Nanobody substitutions against Cullin-associated NEDD8-dissociated protein 1

The target is Cullin-associated NEDD8-dissociated protein 1 from Mesangiospermae.

Target sequence: MSLPDHYDVKMPCHLILSKLADKCPSAVLAVLDSLVDPLQKTINFKPKQDAVKQEVDRNEDMIRSALRAIASLNRISGGDCSHKFKNLMTEISRSPALSEKYYSIRNE

Starting nanobody, numbered sequentially along the chain: QVQLQESGGGLVQAGGSLRLSCAASGSSFSPVAMGWYRQAPGKQREFVAISLGDLLLYAGSVKGRFTISRDNAKNTVYLQMNSLEPEDTAVYYCNVFIGTNEYWGQGTQVTVSA

Computed backbone of the complex, before any changes:
Amino acid sequence: MSLPDHYDVKMPCHLILSKLADKCPSAVLAVLDSLVDPLQKTINFKPKQDAVKQEVDRNEDMIRSALRAIASLNRISGGDCSHKFKNLMTEISRSPALSEKYYSIRNE
Amino acid sequence: QVQLQESGGGLVQAGGSLRLSCAASGSSFSPVAMGWYRQAPGKQREFVAISLGDLLLYAGSVKGRFTISRDNAKNTVYLQMNSLEPEDTAVYYCNVFIGTNEYWGQGTQVTVSA
């Protein structure tokens, strides 16, 4: 089970996942472990050092959409669900760049 | 203009099966997610199942009895409902996402008699 990888579909999938977390939290929690790896890959993707501004901005938008989905998942998990998801949250908390973006999103 | 056509509802005895269909038309883009909600009389609409890409999600009350599937060539989602119980009696609504826009069908009645 995986999330789509295409740029045009990936951000809508993050948004839909956030909406499903609100509407059907138990169903989303049942698949939480399968969501971790694609989300982790997305927030850790780094454009090439010589990437142009448009590419950097698109990647920032992608990271933010993934972090919004992660925030929705964290909200419904109650913090006591999957070890795999807990490890993702720990990774975010230990990265100053990701942590800053994550908590800015949570305060929206 | 997006349109959703639901079919396959009806009356069935407990223990029986039904297959619901919902076809999306009127858009050049394939749906990102397609699924089903249901509403019994006097109750709030509740989640049943959704297909989001390859990800399939089910409400706990239907898991193991219901199967969601898609035919992407036809932009159609199906709900195979087995081992039906009177508690499954409801109007079933198709729910579709094209991009980030959400669409709802008109509903199809499923009635499960004891």

The structures here are computed, so every effect on binding is a prediction and not a measurement.

Step 1. When binder Val32 to Ile is introduced, the predicted complex is tighter. This CDR1 valine rests against target Val9 and Ile16. Isoleucine keeps both and also reaches Pro12, although binder Leu55 loses target Met1. The extra carbon probably fills out a nonpolar patch while preserving the branched shape of valine. Ile32 is carried forward in the running best.

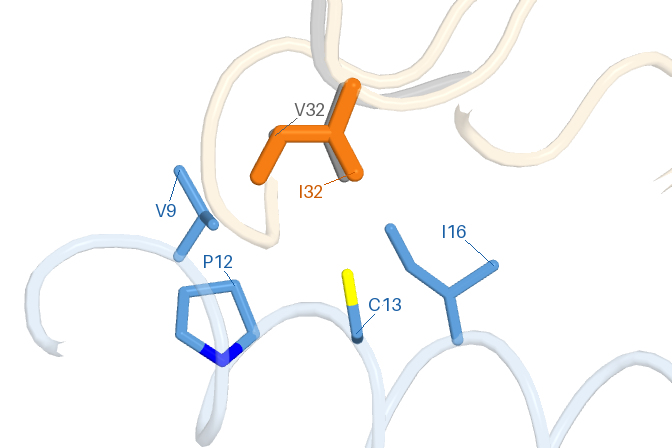
Binder Val32 to Ile, with the old side chain in gray, the new one in orange, and target Val9, Pro12, Cys13 and Ile16 in blue. Each close-up shows one of several predicted models, with close polar atoms joined by dashes; a bond that most other predictions lack is treated as absent in the text.

Step 2. Relative to the running best, Asp54 to Ile with Tyr58 to Val makes the modelled interaction much weaker. In CDR2, Ile54 settles against target Met1 and Ser2, which the aspartate only grazes. Position 58 stays at the fringe of target Ala27. These contacts do not explain the loss, and both substitutions are dropped.

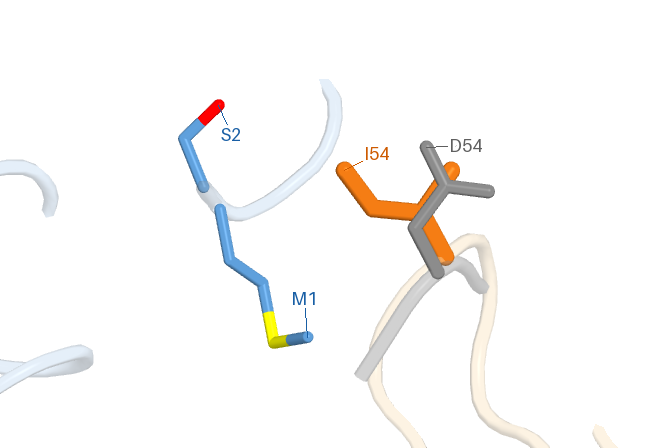
Binder Asp54 to Ile beside target Met1 and Ser2.

Step 3. Leu57 to Val with Phe97 to Ser: the binder is predicted to be far looser than the running best. Beforehand, Leu57 in CDR2 covers target Ala27, Val28 and Val31, and Phe97 in CDR3 lies against target Ile16 and Lys19. The variant cannot be placed reliably. Shrinking both side chains plausibly removes too much nonpolar surface.

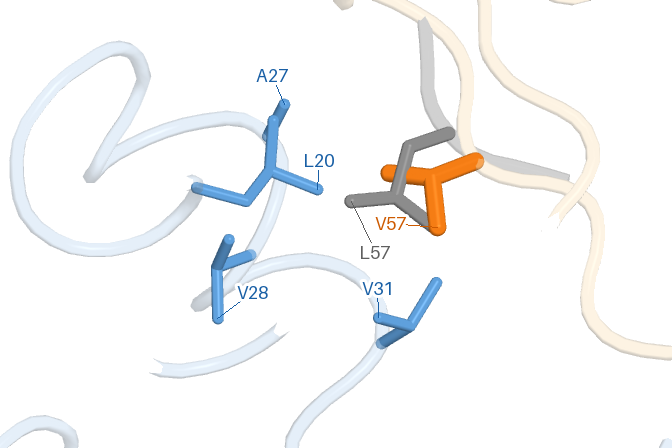
Binder Leu57 to Val near target Leu20, Ala27, Val28 and Val31.

Step 4. The variant with Leu55 to Tyr, Leu57 to Phe, Tyr58 to Arg and Phe97 to Leu shows a large loss in predicted affinity. Both original leucines touch target Val31, and no dependable binding geometry emerges once they become aromatic. Crowding there, or losing the ring beside target Ile16 and Lys19, could contribute. None of the substitutions is kept.

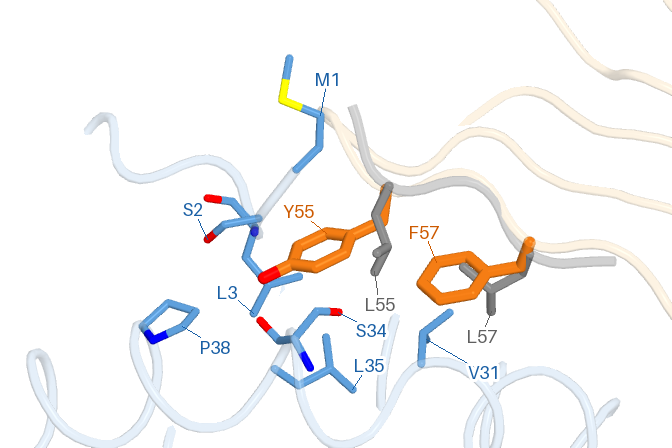
Binder Leu55 to Tyr and Leu57 to Phe, laid onto the earlier pose, near target Met1, Val31, Ser34 and Leu35.

Step 5. The Ile50 to Leu variant is compared with the running best, and its computed binding is worse. Ile50 in CDR2 sits against target Leu20, whereas leucine only brushes Leu20 and Ile16. Nearby, binder Ile32, Phe47 and Leu52 gain target Cys13, Leu20 and Leu17, respectively. However, binder Ile32 and Ala33 lose target Ile16, and binder Leu55 loses target Val31. The two isomers are equal in size, so shape seems to matter here. Ile50 stays.

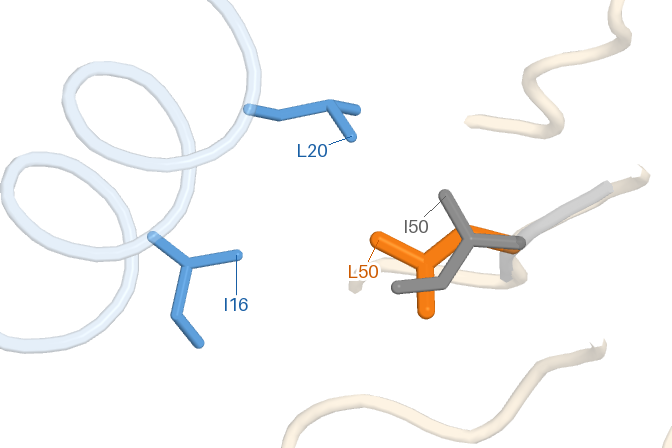
Binder Ile50 to Leu beside target Ile16 and Leu20.

Step 6. With Leu57 to Arg and Phe97 to Thr in place, predicted binding falls sharply. The model gives no trustworthy arrangement from which to read new contacts. Arginine would bring a charge to the nonpolar patch of target Ala27, Val28 and Val31, and threonine would cover less of target Ile16 and Lys19 than a ring does. The pair is set aside.

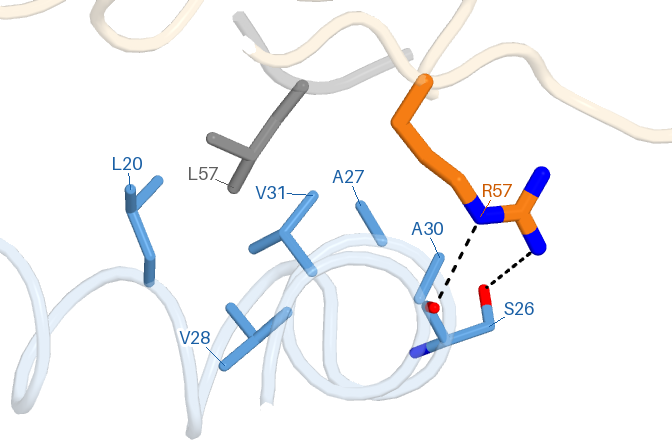
Binder Leu57 to Arg near target Ala27, Val28, Ala30 and Val31.

Step 7. When Ile32 to Met and Ile50 to Trp are introduced, the predicted complex is much weaker. The isoleucines meet target Val9, Pro12, Ile16 and Leu20 between them, and the variant finds no convincing fit. Flexible methionine and bulky tryptophan may both be poor stand-ins for compact, branched side chains, though their effects cannot be separated.

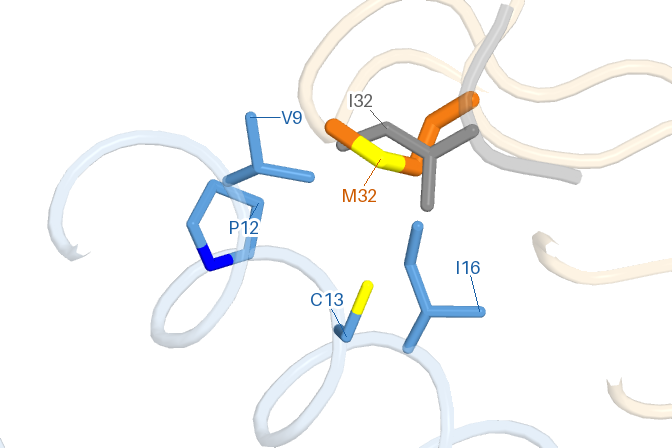
Binder Ile32 to Met near target Val9, Pro12, Cys13 and Ile16.

Step 8. Relative to the running best, Ile32 to Leu, Ile50 to Asn, Leu52 to Phe and Gly99 to Leu make the modelled interaction far weaker. Binder Ile32 and Leu52 press on target Ile16, with Gly99 just within reach. The variant's placement is uncertain, but added bulk could crowd that spot, and asparagine would put a polar amide beside target Leu20. The running best stands.

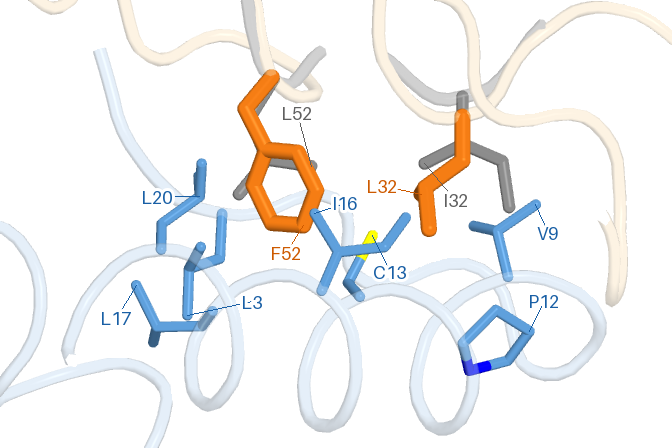
Binder Leu52 to Phe and Ile32 to Leu, laid onto the earlier pose, near target Val9, Pro12, Cys13, Ile16 and Leu17.

Step 9. Phe97 to Tyr with Asn101 to Thr: the binder is expected to be on par with the running best. Tyr97 retains target Ile16 and Lys19 and adds a hydrogen bond to Lys23, while binder Leu55 regains target Met1. Position 101 has no lasting contact in either form. The new bond may do little more than replace bonds to water. Neither substitution is carried forward.

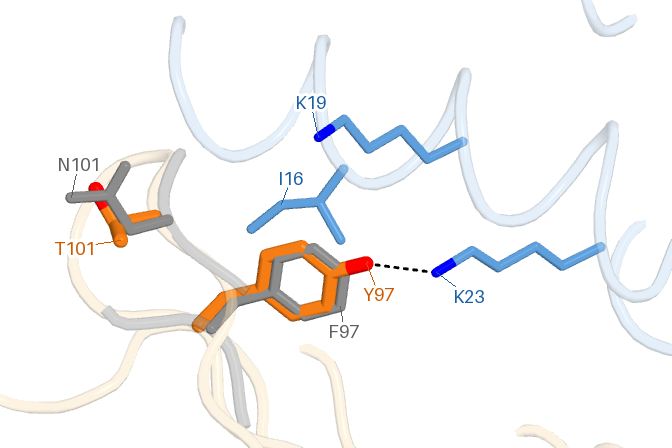
Binder Phe97 to Tyr and Asn101 to Thr, with target Ile16, Lys19 and Lys23.

Step 10. The variant with Ile50 to Val, Leu52 to Ile, Leu55 to Thr and Leu57 to Arg shows a large loss in computed affinity. The original residues form a hydrophobic CDR2 face over target Ile16, Leu20, Ala27, Val28 and Val31. The variant docks differently, with Ile52 against target Tyr103, Val50 skimming it, and Thr55 and Arg57 lacking stable partners. This suggests that the original face helps position the nanobody, and it is retained.

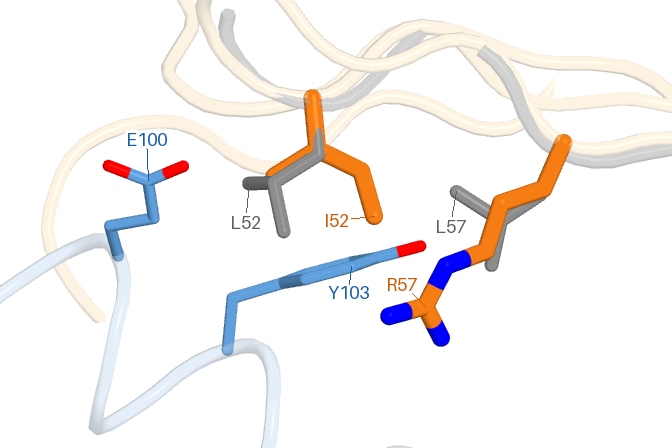
Binder Leu52 to Ile and Leu57 to Arg, with the old binder laid onto the new pose, near target Glu100 and Tyr103.

Step 11. The variant with Asp54 to Ile, Leu55 to Trp, Leu56 to Pro and Gly99 to Pro is compared with the running best. Its predicted binding is much worse. Of the replaced residues, only Leu55 makes firm contact, with target Val31, and the new complex is too uncertain to interpret. Proline restricts the backbone and might distort CDR2 or CDR3. All are discarded.

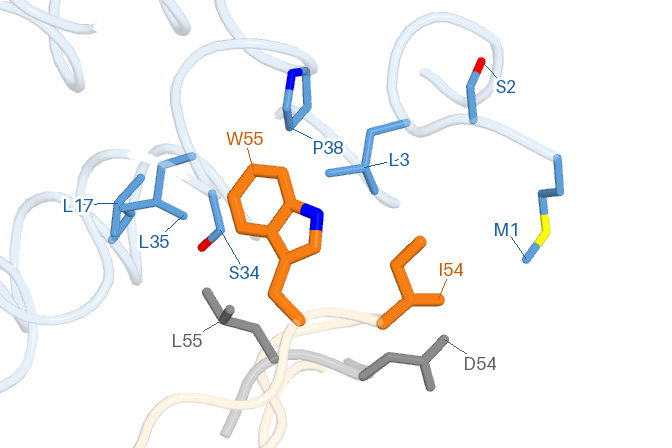
Binder Leu55 to Trp and Asp54 to Ile near target Met1, Ser2, Leu3, Ser34 and Leu35.

Step 12. With Ala33 to Ser, Leu55 to Thr, Tyr58 to Arg and Thr100 to Glu in place, modelled binding falls steeply. Ser33 eases off target Ile16, but little else changes: position 55 still meets target Val31, position 58 grazes Ala27, and position 100 lies on Pro12 and Leu15. Contacts alone hardly account for the drop. The cost of stripping water from polar groups beside nonpolar partners is a possible cause.

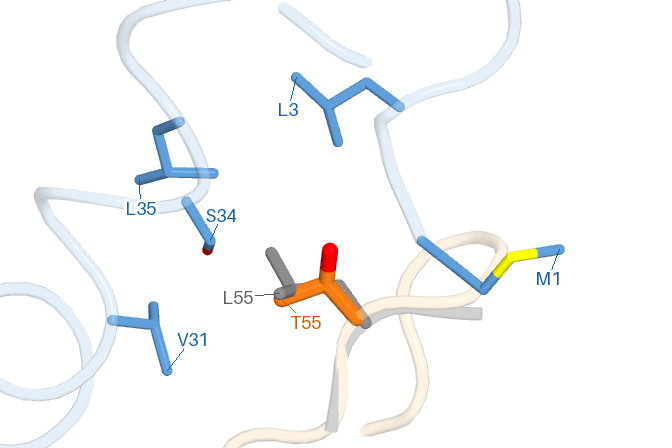
Binder Leu55 to Thr near target Met1, Leu3, Val31, Ser34 and Leu35.

Step 13. When Leu57 to Ile and Thr100 to Tyr are introduced, the predicted complex is tighter. Ile57 holds target Ala27 and Val31 but gives up Val28. In CDR3, Tyr100 keeps target Pro12 and Leu15 and extends to Met11. Binder Leu52 also gains target Leu17, while binder Ala33 loses target Ile16. The ring's wider coverage may help, though neither substitution is tested alone. Both enter the running best.

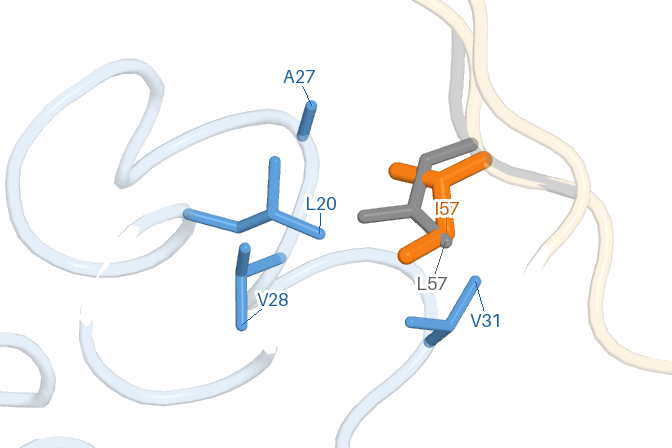
Binder Leu57 to Ile near target Leu20, Ala27, Val28 and Val31.

Step 14. Relative to the running best, Ile32 to Val, Leu52 to Ile, Ile57 to Leu and Tyr100 to Asn make the computed interaction much weaker. Val32 retains only target Pro12, Ile52 loses target Leu17, and Leu57 trades target Ala27 for Val28. Asn100 merely skims target Pro12. Binder Ile50 and Phe97 also lose target Leu20 and Lys19, respectively. Thinner packing across the interface probably explains the result, and the set is dropped.

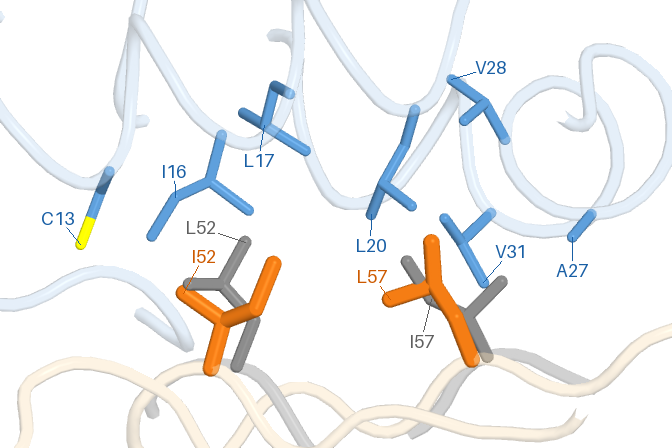
Binder Leu52 to Ile and Ile57 to Leu near target Cys13, Ile16, Leu17, Ala27, Val28 and Val31.

Step 15. Ile57 to Ala: the binder is predicted to be far looser than the running best. Isoleucine spans target Ala27 and Val31, while alanine scarcely reaches Ala27. As the only substitution, it shows that this position matters in the model, most likely because a methyl group cannot cover the nonpolar patch. Ile57 stays.

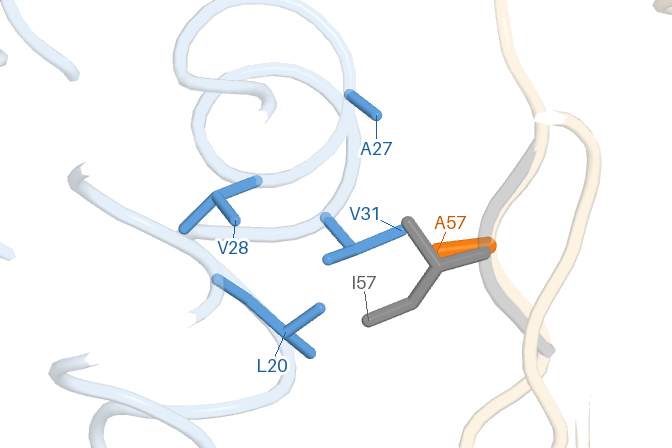
Binder Ile57 to Ala near target Leu20, Ala27, Val28 and Val31.

Step 16. The variant with Leu56 to Val and Tyr100 to Thr shows a large loss in predicted affinity. Position 56 remains marginal to target Val31. Thr100 keeps target Pro12 and Leu15 but no longer reaches Met11. This agrees with a useful role for the tyrosine ring, although an effect of Val56 cannot be excluded. Neither is kept.

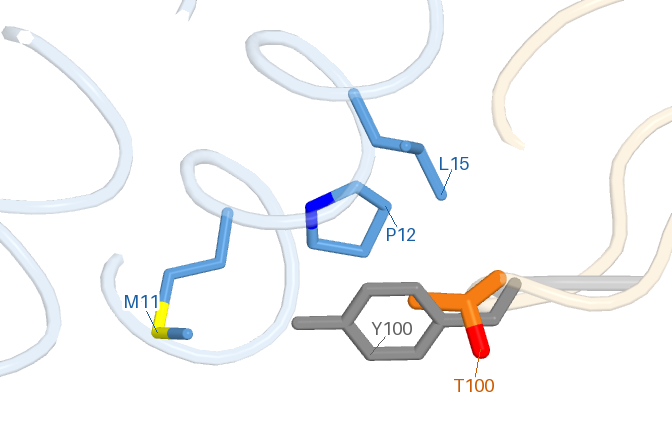
Binder Tyr100 to Thr beside target Met11, Pro12 and Leu15.

Step 17. The variant with Ile32 to Val, Ile50 to Val, Leu55 to Tyr and Tyr100 to Asn is compared with the running best. Its modelled binding is much worse. Tyr55 exchanges target Met1 and Val31 for Leu3, Ser34 and Leu35, with a hydrogen bond to the Ser34 backbone. Val32 swaps target Val9 for Cys13, Val50 draws back from target Leu20, and Asn100 loses target Met11 and only brushes Pro12 and Leu15. Any benefit from Tyr55 appears to be outweighed.

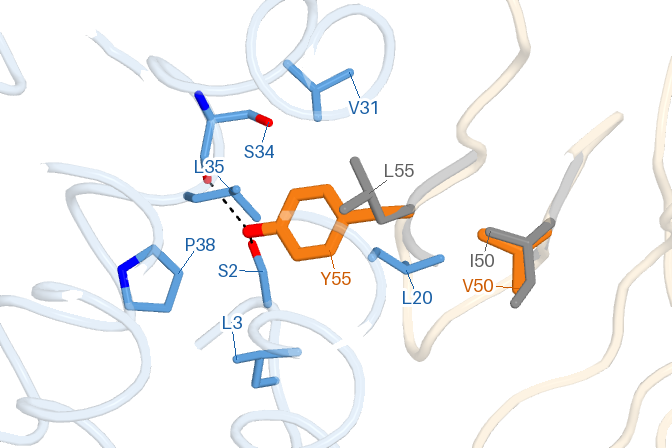
Binder Leu55 to Tyr and Ile50 to Val near target Leu3, Leu20, Val31, Ser34 and Leu35.

Step 18. With Phe29 to Ser, Ile50 to Thr, Asp54 to Gly and Phe97 to Trp in place, predicted binding rises. Trp97 lays a larger ring on the same target Ile16 and Lys19, and binder Ile32 and Ala33 gain target Cys13 and Ile16, respectively. Yet Thr50 only grazes target Leu20, and Gly54 gives up the aspartate's hydrogen bond to target Ser2. Position 29 has no consistent contact before or after. Tryptophan may bury more surface, but no single substitution can be credited. All four are carried forward.

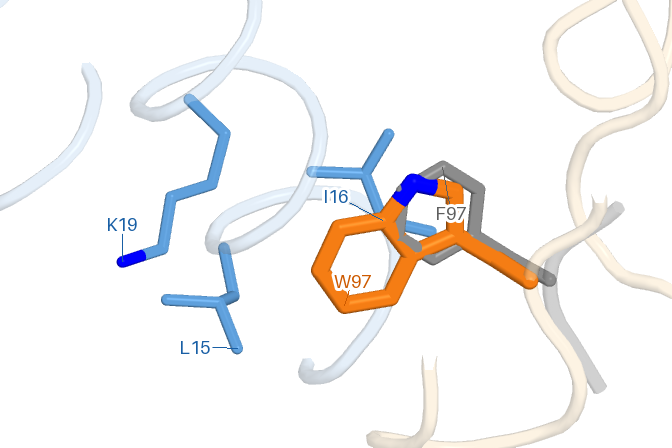
Binder Phe97 to Trp beside target Leu15, Ile16 and Lys19.

The design from step 18 is the overall best, with a confidently modelled interface and far better predicted binding than the start. It carries Ser29, Ile32, Thr50, Gly54, Ile57, Trp97 and Tyr100.

Final sequence: QVQLQESGGGLVQAGGSLRLSCAASGSSSSPIAMGWYRQAPGKQREFVATSLGGLLIYAGSVKGRFTISRDNAKNTVYLQMNSLEPEDTAVYYCNVWIGYNEYWGQGTQVTVSA

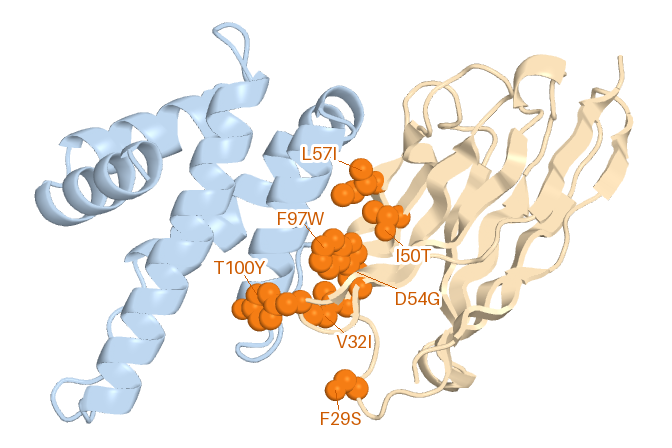
The whole final complex, with the target in pale blue, the binder in pale orange and the side chains that differ from the start as orange spheres.

The predictions favor a largely hydrophobic binder surface fitted to the target's helices. Branched aliphatic side chains carry much of it: binder Ile32 on target Val9, Pro12, Cys13 and Ile16, binder Leu52 on target Cys13, Ile16 and Leu17, and binder Ile57 on target Ala27 and Val31. Single substitutions support isoleucine over valine at 32 and over alanine at 57. Around these, binder Ala33 meets target Ile16, framework Phe47 covers target Leu20, Cys24 and Ala27, and binder Leu55 reaches target Leu35.

In CDR3, the predictions favor aromatic rings, with Trp97 over target Ile16 and Lys19 and Tyr100 over target Met11, Pro12 and Leu15, although that evidence comes from combined substitutions. Binder position 50 is less clear: leucine alone lowers predicted binding, while threonine is accepted alongside other changes.

The predictions argue against shrinking binder position 57 and, less directly, against removing the rings at 97 and 100, placing charges on the nonpolar patches, crowding target Ile16 or putting proline into the binding loops. An added hydrogen bond or peripheral contact does not ensure better predicted binding, so the central packing comes first.